Substitutions in a minibinder against a TetR-type protein

The starting design is a 74-residue helical minibinder that lays its second and third helices across a largely helical face of its target, an HTH tetR-type domain-containing protein from Alphaproteobacteria. All structures and outcomes here are computed predictions, not measurements.

Target sequence: MEATQSRWHRRKDARPAEILEAALAVFAEKGFAAARMEDISRRAGVTKGTIYLYFDSKESLFKALIRQSISPAIAGAKEQVNNFHGPAGDLLRLVLTRIGHFIATSDRVVLPKIIVAEAGNFPELARFYRNEIIAQGLGLLTGLIARGVTSGEFRAVDPGHVARISIAPLLLAAFWRTSFAQFDDEPYDHAGMIETHIDLLLAGLSAGG

Starting binder: GDALFDAGVDEFVARFDDELQEFFRRYFAHRKARIRREADARGLSDDDVRAKRLYFIELMRAFYPEPFLRAFRR

Predicted structure:
């Protein structure tokens, strides 16, 4: 009895992480536009008043989900890129593989899908994502590709074009997993597709050819 | 034939949940096969194939340090 009541009291205390997980579930089920703070509070098992102690709106919940998982992942990758002194091709493979496994396995992949689907109706959310995620991710990829061009490892290319090309098949995988995979007769081999994409990309970038 | 690579893969994926283990096992299987295929096309030795596979698994291990994995999953 004491341990059960203690756990119930701790569960009812303000728990931003459990509120965020409830928000993710509601966004995945209803989309952003139809999601309501009441749905999220009910899913999290907290009162409406309690949710508003931590989050002003569903927009702030969405931004918090991005900052909880996607933003630190980018920051960590930037640090590793800055500290990596090996070949740029190895670094590019590592970064794209990291993005690829996130897309293939993370339940957070629904967040970029929502942005693409709903950006026209929620411009402040789109601006947030464009500035905090897209710009940082493309900047990271552009910088590491430029490093390979400067060192002579990669042939002369526009690093910004290549950064966009490098991520596009991974975005396709994300949309497939979140929108179409449930209708496939057999699960698609996204791991194999990602490996193949990186191989083709690096072969195309090689200065030695 | 490549027991060190296979053991390295087992050690690498053991840190992840089942879904992520499945992704990486498939990814490593594709890398293992491509390294062999490319080496054969160039006439490289079995020792060269083994070295390239081991380099790749060590590169992956360095990329996924424990503190980074915790930050990513949050």
């Amino acid at each position: 009895m004491e341990a059960t009541q203690s756990r119930w009291h701790r569960r009812k205390d303000a728990r931003p992480a459990e509120i965020l997980e409830a928000a993710l579930a509601v966004f995945a089920e209803k989309g952003f536009a139809a999601a309501r703070m009441e749905d999220i509070s009910r899913r999290a098992g907290v009162t409406k008043g309690t949710i508003y102690l931590y989050f002003d709106s569903k927009e702030s919940l969405f931004k918090a989900l991005i900052r909880q998982s996607i933003s630190p992942a980018i920051a960590g990758a930037k640090e590793q890129v800055n500290n990596f002194h090996g070949p740029a091709g190895d670094l590019l493979r590592l970064v794209l593989t990291r993005i690829g496994h996130f897309i293939a396995t993370s339940d957070r992949v629904v967040l970029p899908k929502i942005i693409v689907a709903e950006a026209g109706n929620f411009p402040e959310l789109a601006r947030f994502y464009r500035n905090e995620i897209i710009a940082q991710g493309l900047g990271l990829l552009t910088g590491l590709i430029a490093r390979g061009v400067t060192s002579g490892e990669f042939r002369a290319v526009d690093p910004g074009h290549v950064a966009r090309i490098s991520i596009a098949p991974l975005l396709l995988a994300a949309f497939w997993r979140t929108s179409f995979a449930q209708f496939d007769d057999e699960p698609y081999d996204h791991a194999g597709m990602i490996e193949t994409h990186i191989d083709l990309l690096l072969a195309g970038l090689s200065a030695g050819g | 034939g490549d027991a060190l690579f296979d053991a390295g893969v087992d050690e690498f994926v053991a840190r992840f949940d089942d879904e992520l283990q499945e992704f990486f096992r498939r990814y490593f299987a594709h890398r293992k096969a491509r390294i062999r295929r490319e080496a054969d096309a160039r006439g490289l030795s079995d020792d060269d194939v083994r070295a390239k596979r081991l380099y790749f698994i060590e590169l992956m291990r360095a990329f996924y340090p424990e503190p980074f994995l915790r930050a990513f999953r949050r």

On the binder's second helix, Leu20, Phe23 and Phe24 gather around target His101, while Arg31 and Arg34 form salt bridges with target Glu195. From the third helix, Leu59 and Phe63 rest against target Leu94, and the fourth helix reaches target Arg98 and His101. Each variant is built from, and compared with, the best design so far, called the parent sequence.

The first variant changes Glu19 to Leu, Arg31 to Ala, Arg34 to Ala and Phe63 to Tyr, and it greatly underperforms in silico. No reliable bound structure emerges. Alanine cannot replace the arginines' salt bridges, and tyrosine brings a hydroxyl to a ring that lay against target Leu94. Either could be costly, but their effects cannot be separated.

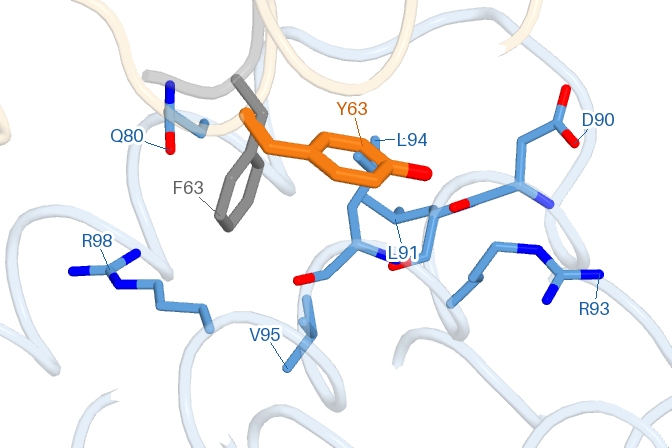
Phe63 to Tyr, overlaid on the earlier design's pose, with the old side chain gray, the new one orange, and target residues including Gln80, Leu94 and Arg98 blue. Each close-up shows one of several predicted models, with close polar atoms joined by dashes; only those that persist from model to model count as bonds in the text.

Phe68 to Tyr, made alone, outperforms the parent sequence in silico. This fourth-helix ring still lies against target Arg98 and now also hydrogen bonds to it. The gain probably comes from adding a polar interaction without sacrificing packing. Tyr68 is carried forward.

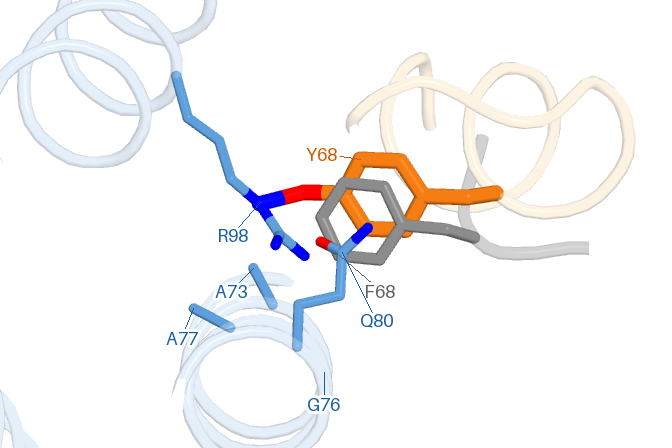
Phe68 to Tyr, with target Ala73, Gln80 and Arg98.

Combining Leu20 to Met, Leu59 to Met, Tyr64 to Asn and Pro65 to Ser underperforms in silico by a wide margin, and the binder's placement becomes uncertain. In the parent sequence, Leu59 sits against target Phe84, Asp90 and Leu94, while Tyr64 hydrogen bonds to the backbone of target Arg98. Removing both that ring and the neighboring proline may loosen the loop after the third helix.

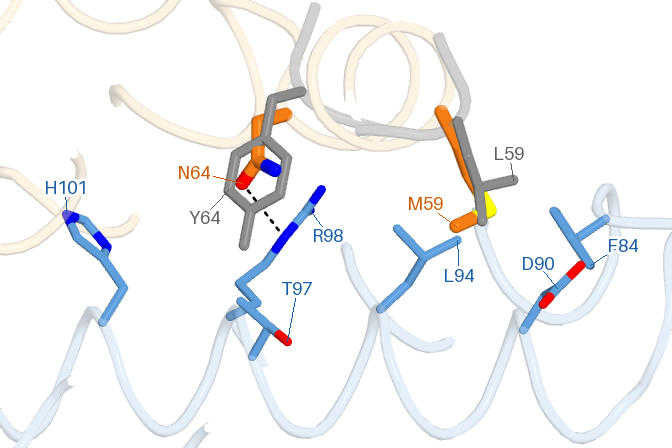
Leu59 to Met and Tyr64 to Asn, with target Phe84, Leu94, Arg98 and His101.

With Tyr27 to Leu, Ala51 to Ser, Tyr68 to Phe and Phe72 to Arg, the design greatly underperforms in silico. Leu27 still touches target Thr97 but cannot hydrogen bond to it, and Phe68 gives up the bond to target Arg98. Arg72 keeps none of the phenylalanine's packing against target Ala73, Arg98, His101 and Phe102. Position 51 has no stable contact either way, so the other changes are likelier causes.

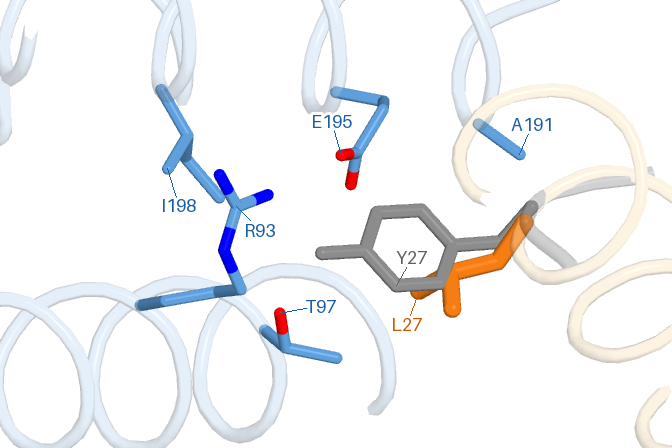
Tyr27 to Leu, with target Thr97 and Glu195.

A variant carrying Tyr27 to Trp, Arg34 to Ala, Tyr68 to Leu and Arg73 to Ser also underperforms heavily in silico, with no dependable pose. It removes the tyrosine hydrogen bonds to target Thr97 and Arg98, along with Arg34's salt bridges to target Glu195 and Asp199. These losses plausibly matter more than that of Arg73, which only grazes target Thr105.

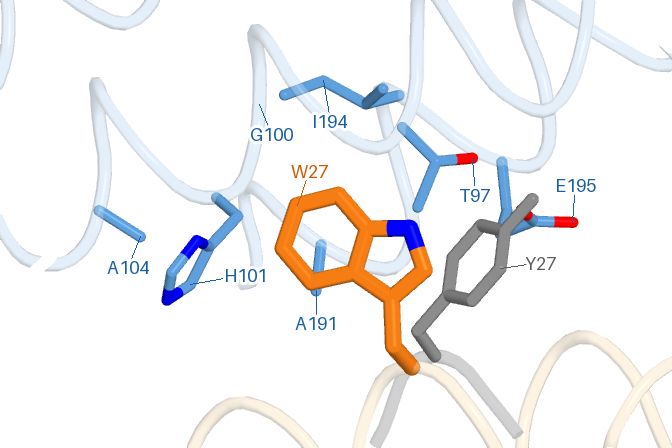
Tyr27 to Trp, with target Thr97, His101 and Glu195.

On its own, His30 to Tyr markedly underperforms in silico. This second-helix histidine hydrogen bonds to target Asp189 and touches target Gly192 and Glu195, whereas tyrosine keeps only the glutamate contact. Binder Phe23 also loses target Ala191 and Ile194, suggesting that the larger ring shifts the helix in this parent sequence.

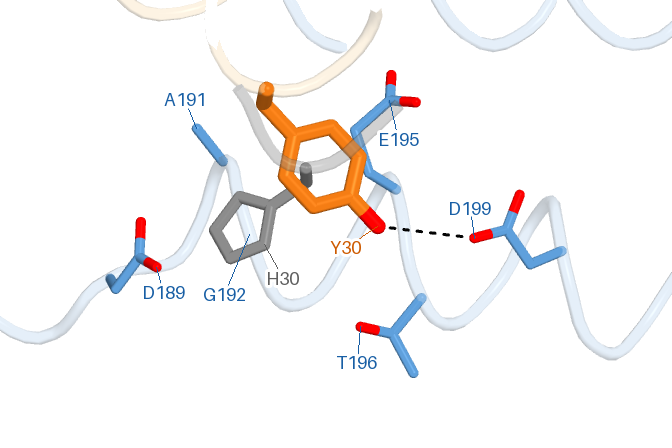
His30 to Tyr, with target Asp189, Gly192 and Glu195.

Changing Arg26 to Ser, Glu38 to Met, Leu59 to Lys and Tyr68 to Trp yields a variant that underperforms severely in silico and cannot be placed with confidence. Lysine would put a charge beside the nonpolar target residues Phe84 and Leu94, and tryptophan lacks Tyr68's hydroxyl. Any benefit of removing Glu38's negative charge from near target Asp199 is hidden.

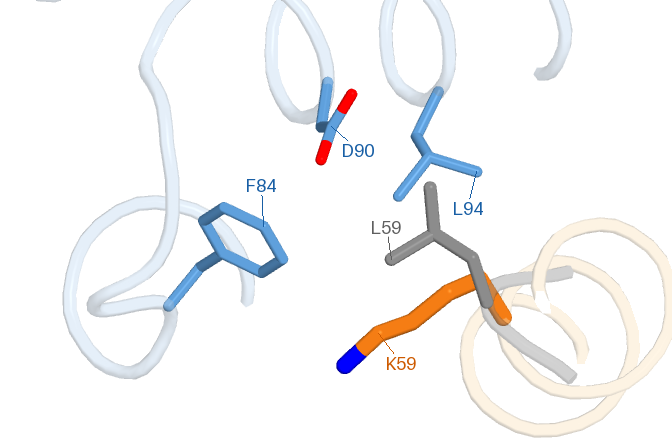
Leu59 to Lys, with target Phe84, Asp90 and Leu94.

Together, Glu19 to Lys, Arg31 to Tyr, Tyr64 to Trp and Tyr68 to Ile greatly underperform in silico. The new contacts are too uncertain to read. The loss may reflect giving up Arg31's salt bridge to target Glu195 along with both tyrosines that bond to target Arg98.

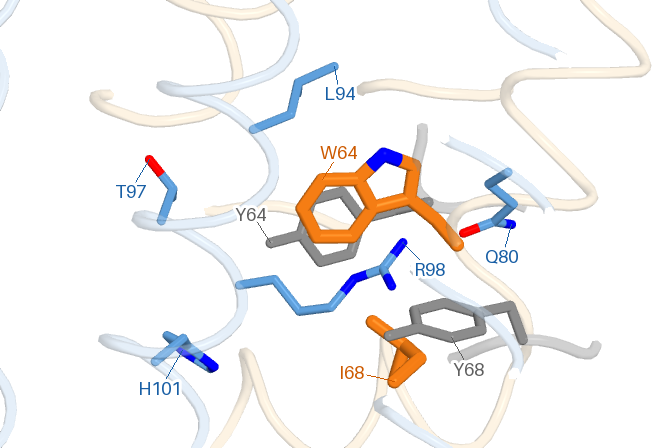
Tyr64 to Trp and Tyr68 to Ile, with target Thr97, Arg98 and His101.

Pairing Glu19 to Ala with Leu20 to Ser greatly outperforms the parent sequence in silico. Ala19 retains the contact with target Thr105. Ser20 gives up leucine's contact with that threonine but stays against target His101 and adds a hydrogen bond to it. Elsewhere, binder Phe16, Met60 and Phe63 gain contacts with target His101, Leu94 and Leu91 respectively, while Tyr64 leaves the histidine. Smaller side chains may let the binder settle closer, although neither substitution is isolated. Both are kept.

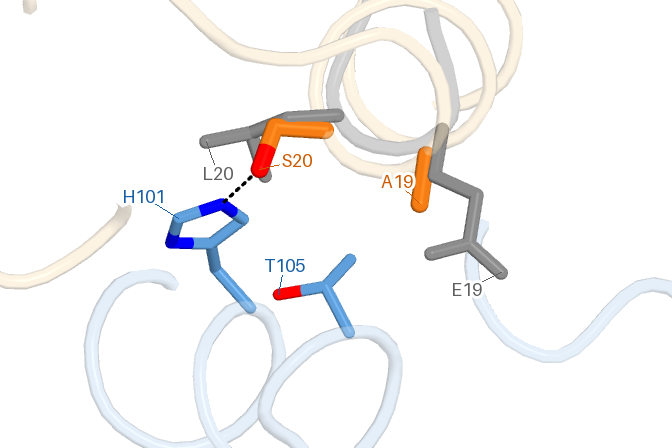
Leu20 to Ser and Glu19 to Ala, with target His101 and Thr105.

The combination of Ser20 to Leu, Leu59 to Ile, Met60 to Leu and Phe63 to Met underperforms sharply in silico, leaving no trustworthy pose. It removes the serine's bond to target His101 and reshapes the third-helix side chains around target Leu94. Hydrophobicity alone may be insufficient there, though the reversal at position 20 confounds that reading.

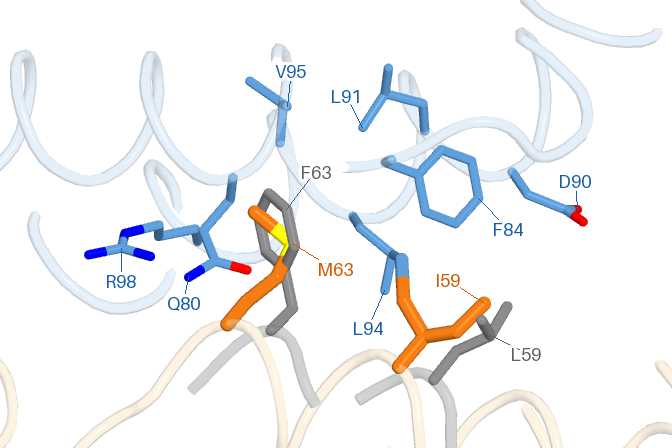
Phe63 to Met and Leu59 to Ile, with target Phe84, Leu91, Leu94 and Val95.

Ala19 to Thr, Arg31 to Ala, Tyr55 to Phe and Tyr64 to Arg jointly underperform in silico by a large margin. Thr19 still meets target Thr105, but Ala31 loses the salt bridge to target Glu195, and Phe55 loses the hydrogen bond to target Asp90. Arg64 makes no lasting contact where tyrosine engaged target Arg98. The accumulated polar losses are a likely explanation.

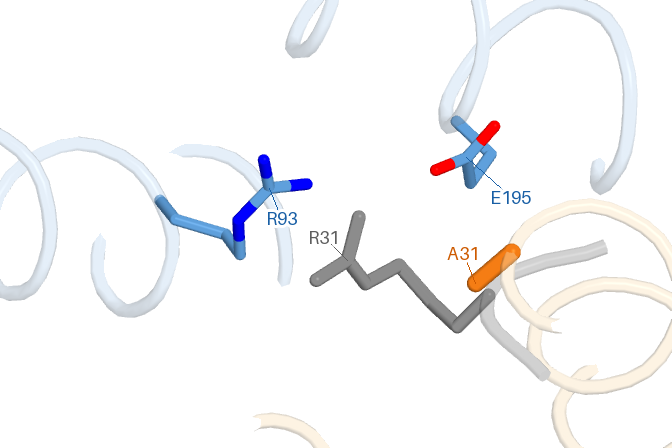
Arg31 to Ala, with target Arg93 and Glu195.

Ala71 to Leu roughly matches the parent sequence in silico and is not kept. Alanine at this fourth-helix position has no stable target contact, and leucine only brushes target Ser69 and Ala73, apparently too lightly to matter.

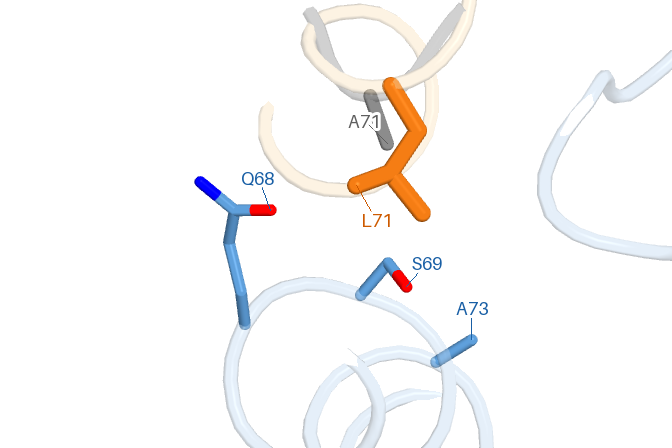
Ala71 to Leu, with target Gln68, Ser69 and Ala73.

His30 to Tyr, now made alongside Ala19 and Ser20, performs on a par with the parent sequence in silico. This time tyrosine preserves the hydrogen bond to target Asp189 and extends its packing to target Ala191, while binder Tyr68 loses contact with target His101. It is not retained, but the contrast with its earlier result shows how a substitution depends on the surrounding sequence.

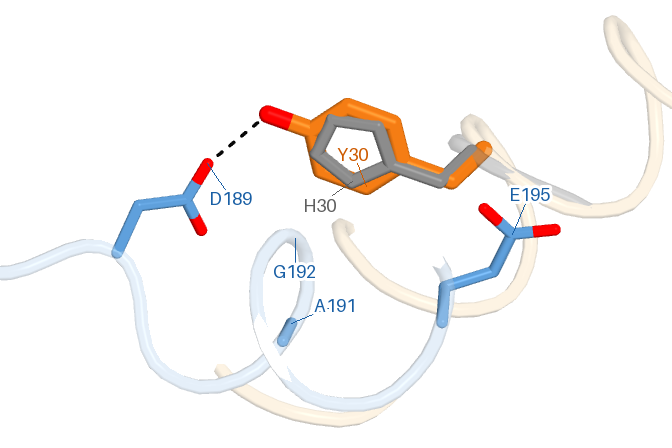
His30 to Tyr, with target Asp189, Ala191, Gly192 and Glu195.

A variant with Arg31 to Met, Tyr55 to Phe, Leu59 to Pro and Pro65 to Arg underperforms in silico. Met31 and Phe55 still touch target Glu195 and Asp90 respectively, but without the salt bridge and hydrogen bond. Pro59 loses target Phe84 and Asp90 and may strain its helix, and Arg65 scarcely reaches target Gln80, which proline lay against. Any of these could contribute.

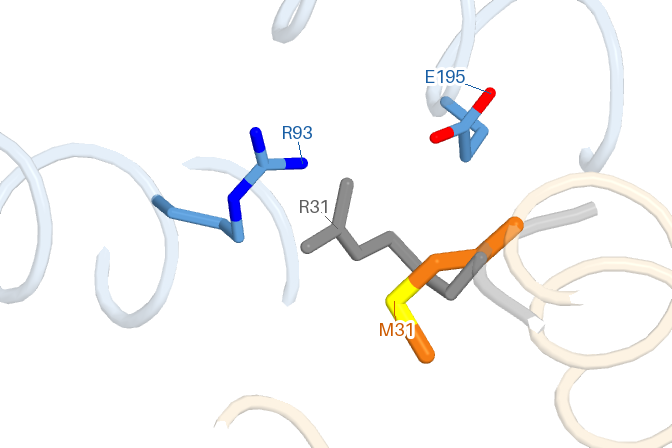
Arg31 to Met, with target Arg93 and Glu195.

With His30 to Tyr, Ala39 to Gly, Tyr64 to Phe and Ala71 to Leu, the design outperforms the parent sequence in silico. Tyr30 again bonds to target Asp189 and reaches target Ala191. Phe64 loses the backbone hydrogen bond to target Arg98 but stays against that residue and adds target Thr97. Leu71 now rests on target Ser69, while position 39 remains out of steady contact. Since Tyr30 and Leu71 are each neutral alone in this parent sequence, the gain may come from the other changes or from the combination. All four are carried forward.

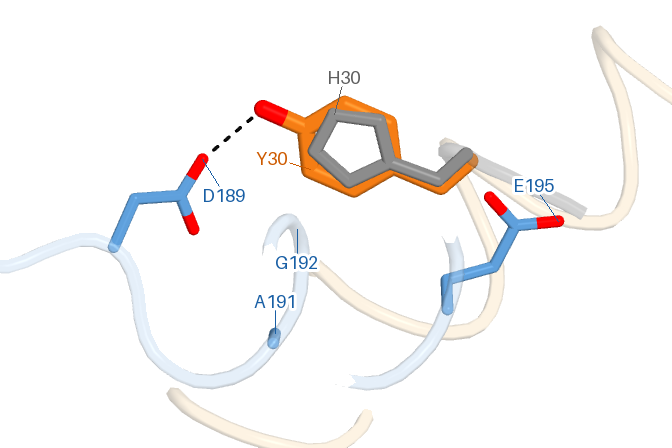
His30 to Tyr, shown with target Asp189, Ala191, Gly192 and Glu195.

Leu4 to Ala leaves performance essentially unchanged in silico and is not adopted. Neither side chain at this first-helix position makes a stable contact with the target.

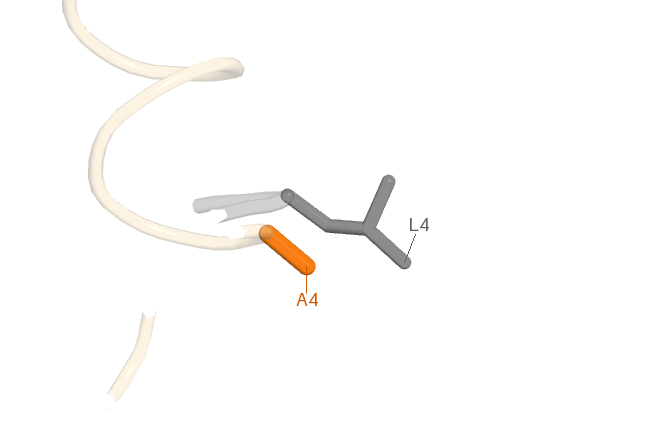
Leu4 to Ala, with no target residue near enough to draw.

Ala19 to Gln comes out about level in silico, so alanine stays. Both touch target Thr105, suggesting that position 19 need not be small and that Ser20 may be the more important half of the earlier pair.

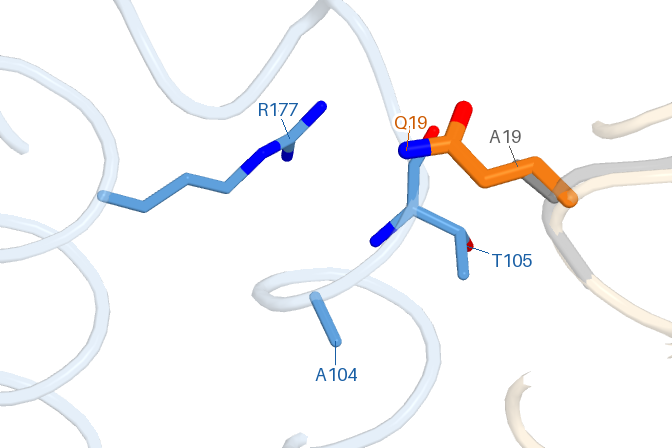
Ala19 to Gln, with target Ala104, Thr105 and Arg177.

The best design overall carries Glu19 to Ala, Leu20 to Ser, His30 to Tyr, Ala39 to Gly, Tyr64 to Phe, Phe68 to Tyr and Ala71 to Leu. It greatly outperforms the starting design in silico, and its interface is predicted with confidence.

Final binder: GDALFDAGVDEFVARFDDASQEFFRRYFAYRKARIRREGDARGLSDDDVRAKRLYFIELMRAFFPEPYLRLFRR

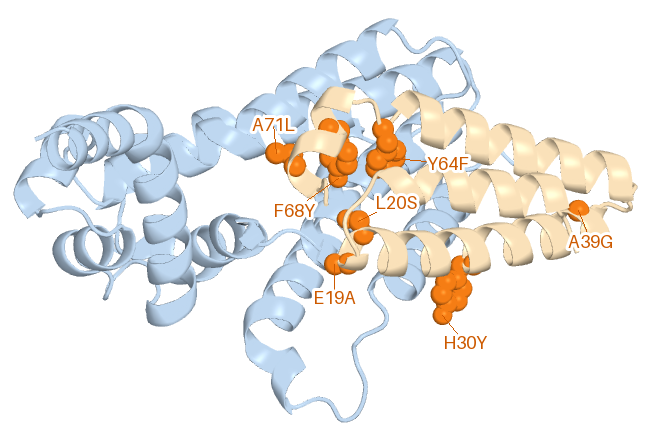
The whole final complex, with the target pale blue, the binder pale orange and side chains that differ from the start as orange spheres.

Against this target, the predictions favor a nonpolar center bordered by well-matched polar groups. Binder Leu59, Met60 and Phe63 cover the patch around target Leu94, while Phe16, Phe23, Phe24 and Phe72 surround target His101. Serine is favored at binder position 20, where it bonds to that histidine, and tyrosine at 68, beside target Arg98. The favored designs also keep Tyr27 for target Thr97, Tyr55 for target Asp90, an aromatic ring at 64, and arginines at 31 and 34 facing the acidic patch of target Glu195 and Asp199, though the evidence for these comes from combined substitutions. Binder position 30 accepts histidine or, in a suitable background, tyrosine to bond with target Asp189, and positions 4, 19 and 71 allow some variation. The predictions disfavor variants that strip away the salt bridges and several hydrogen bonds, place lysine or proline at 59, or replace the rings at 64 and 72 with arginine.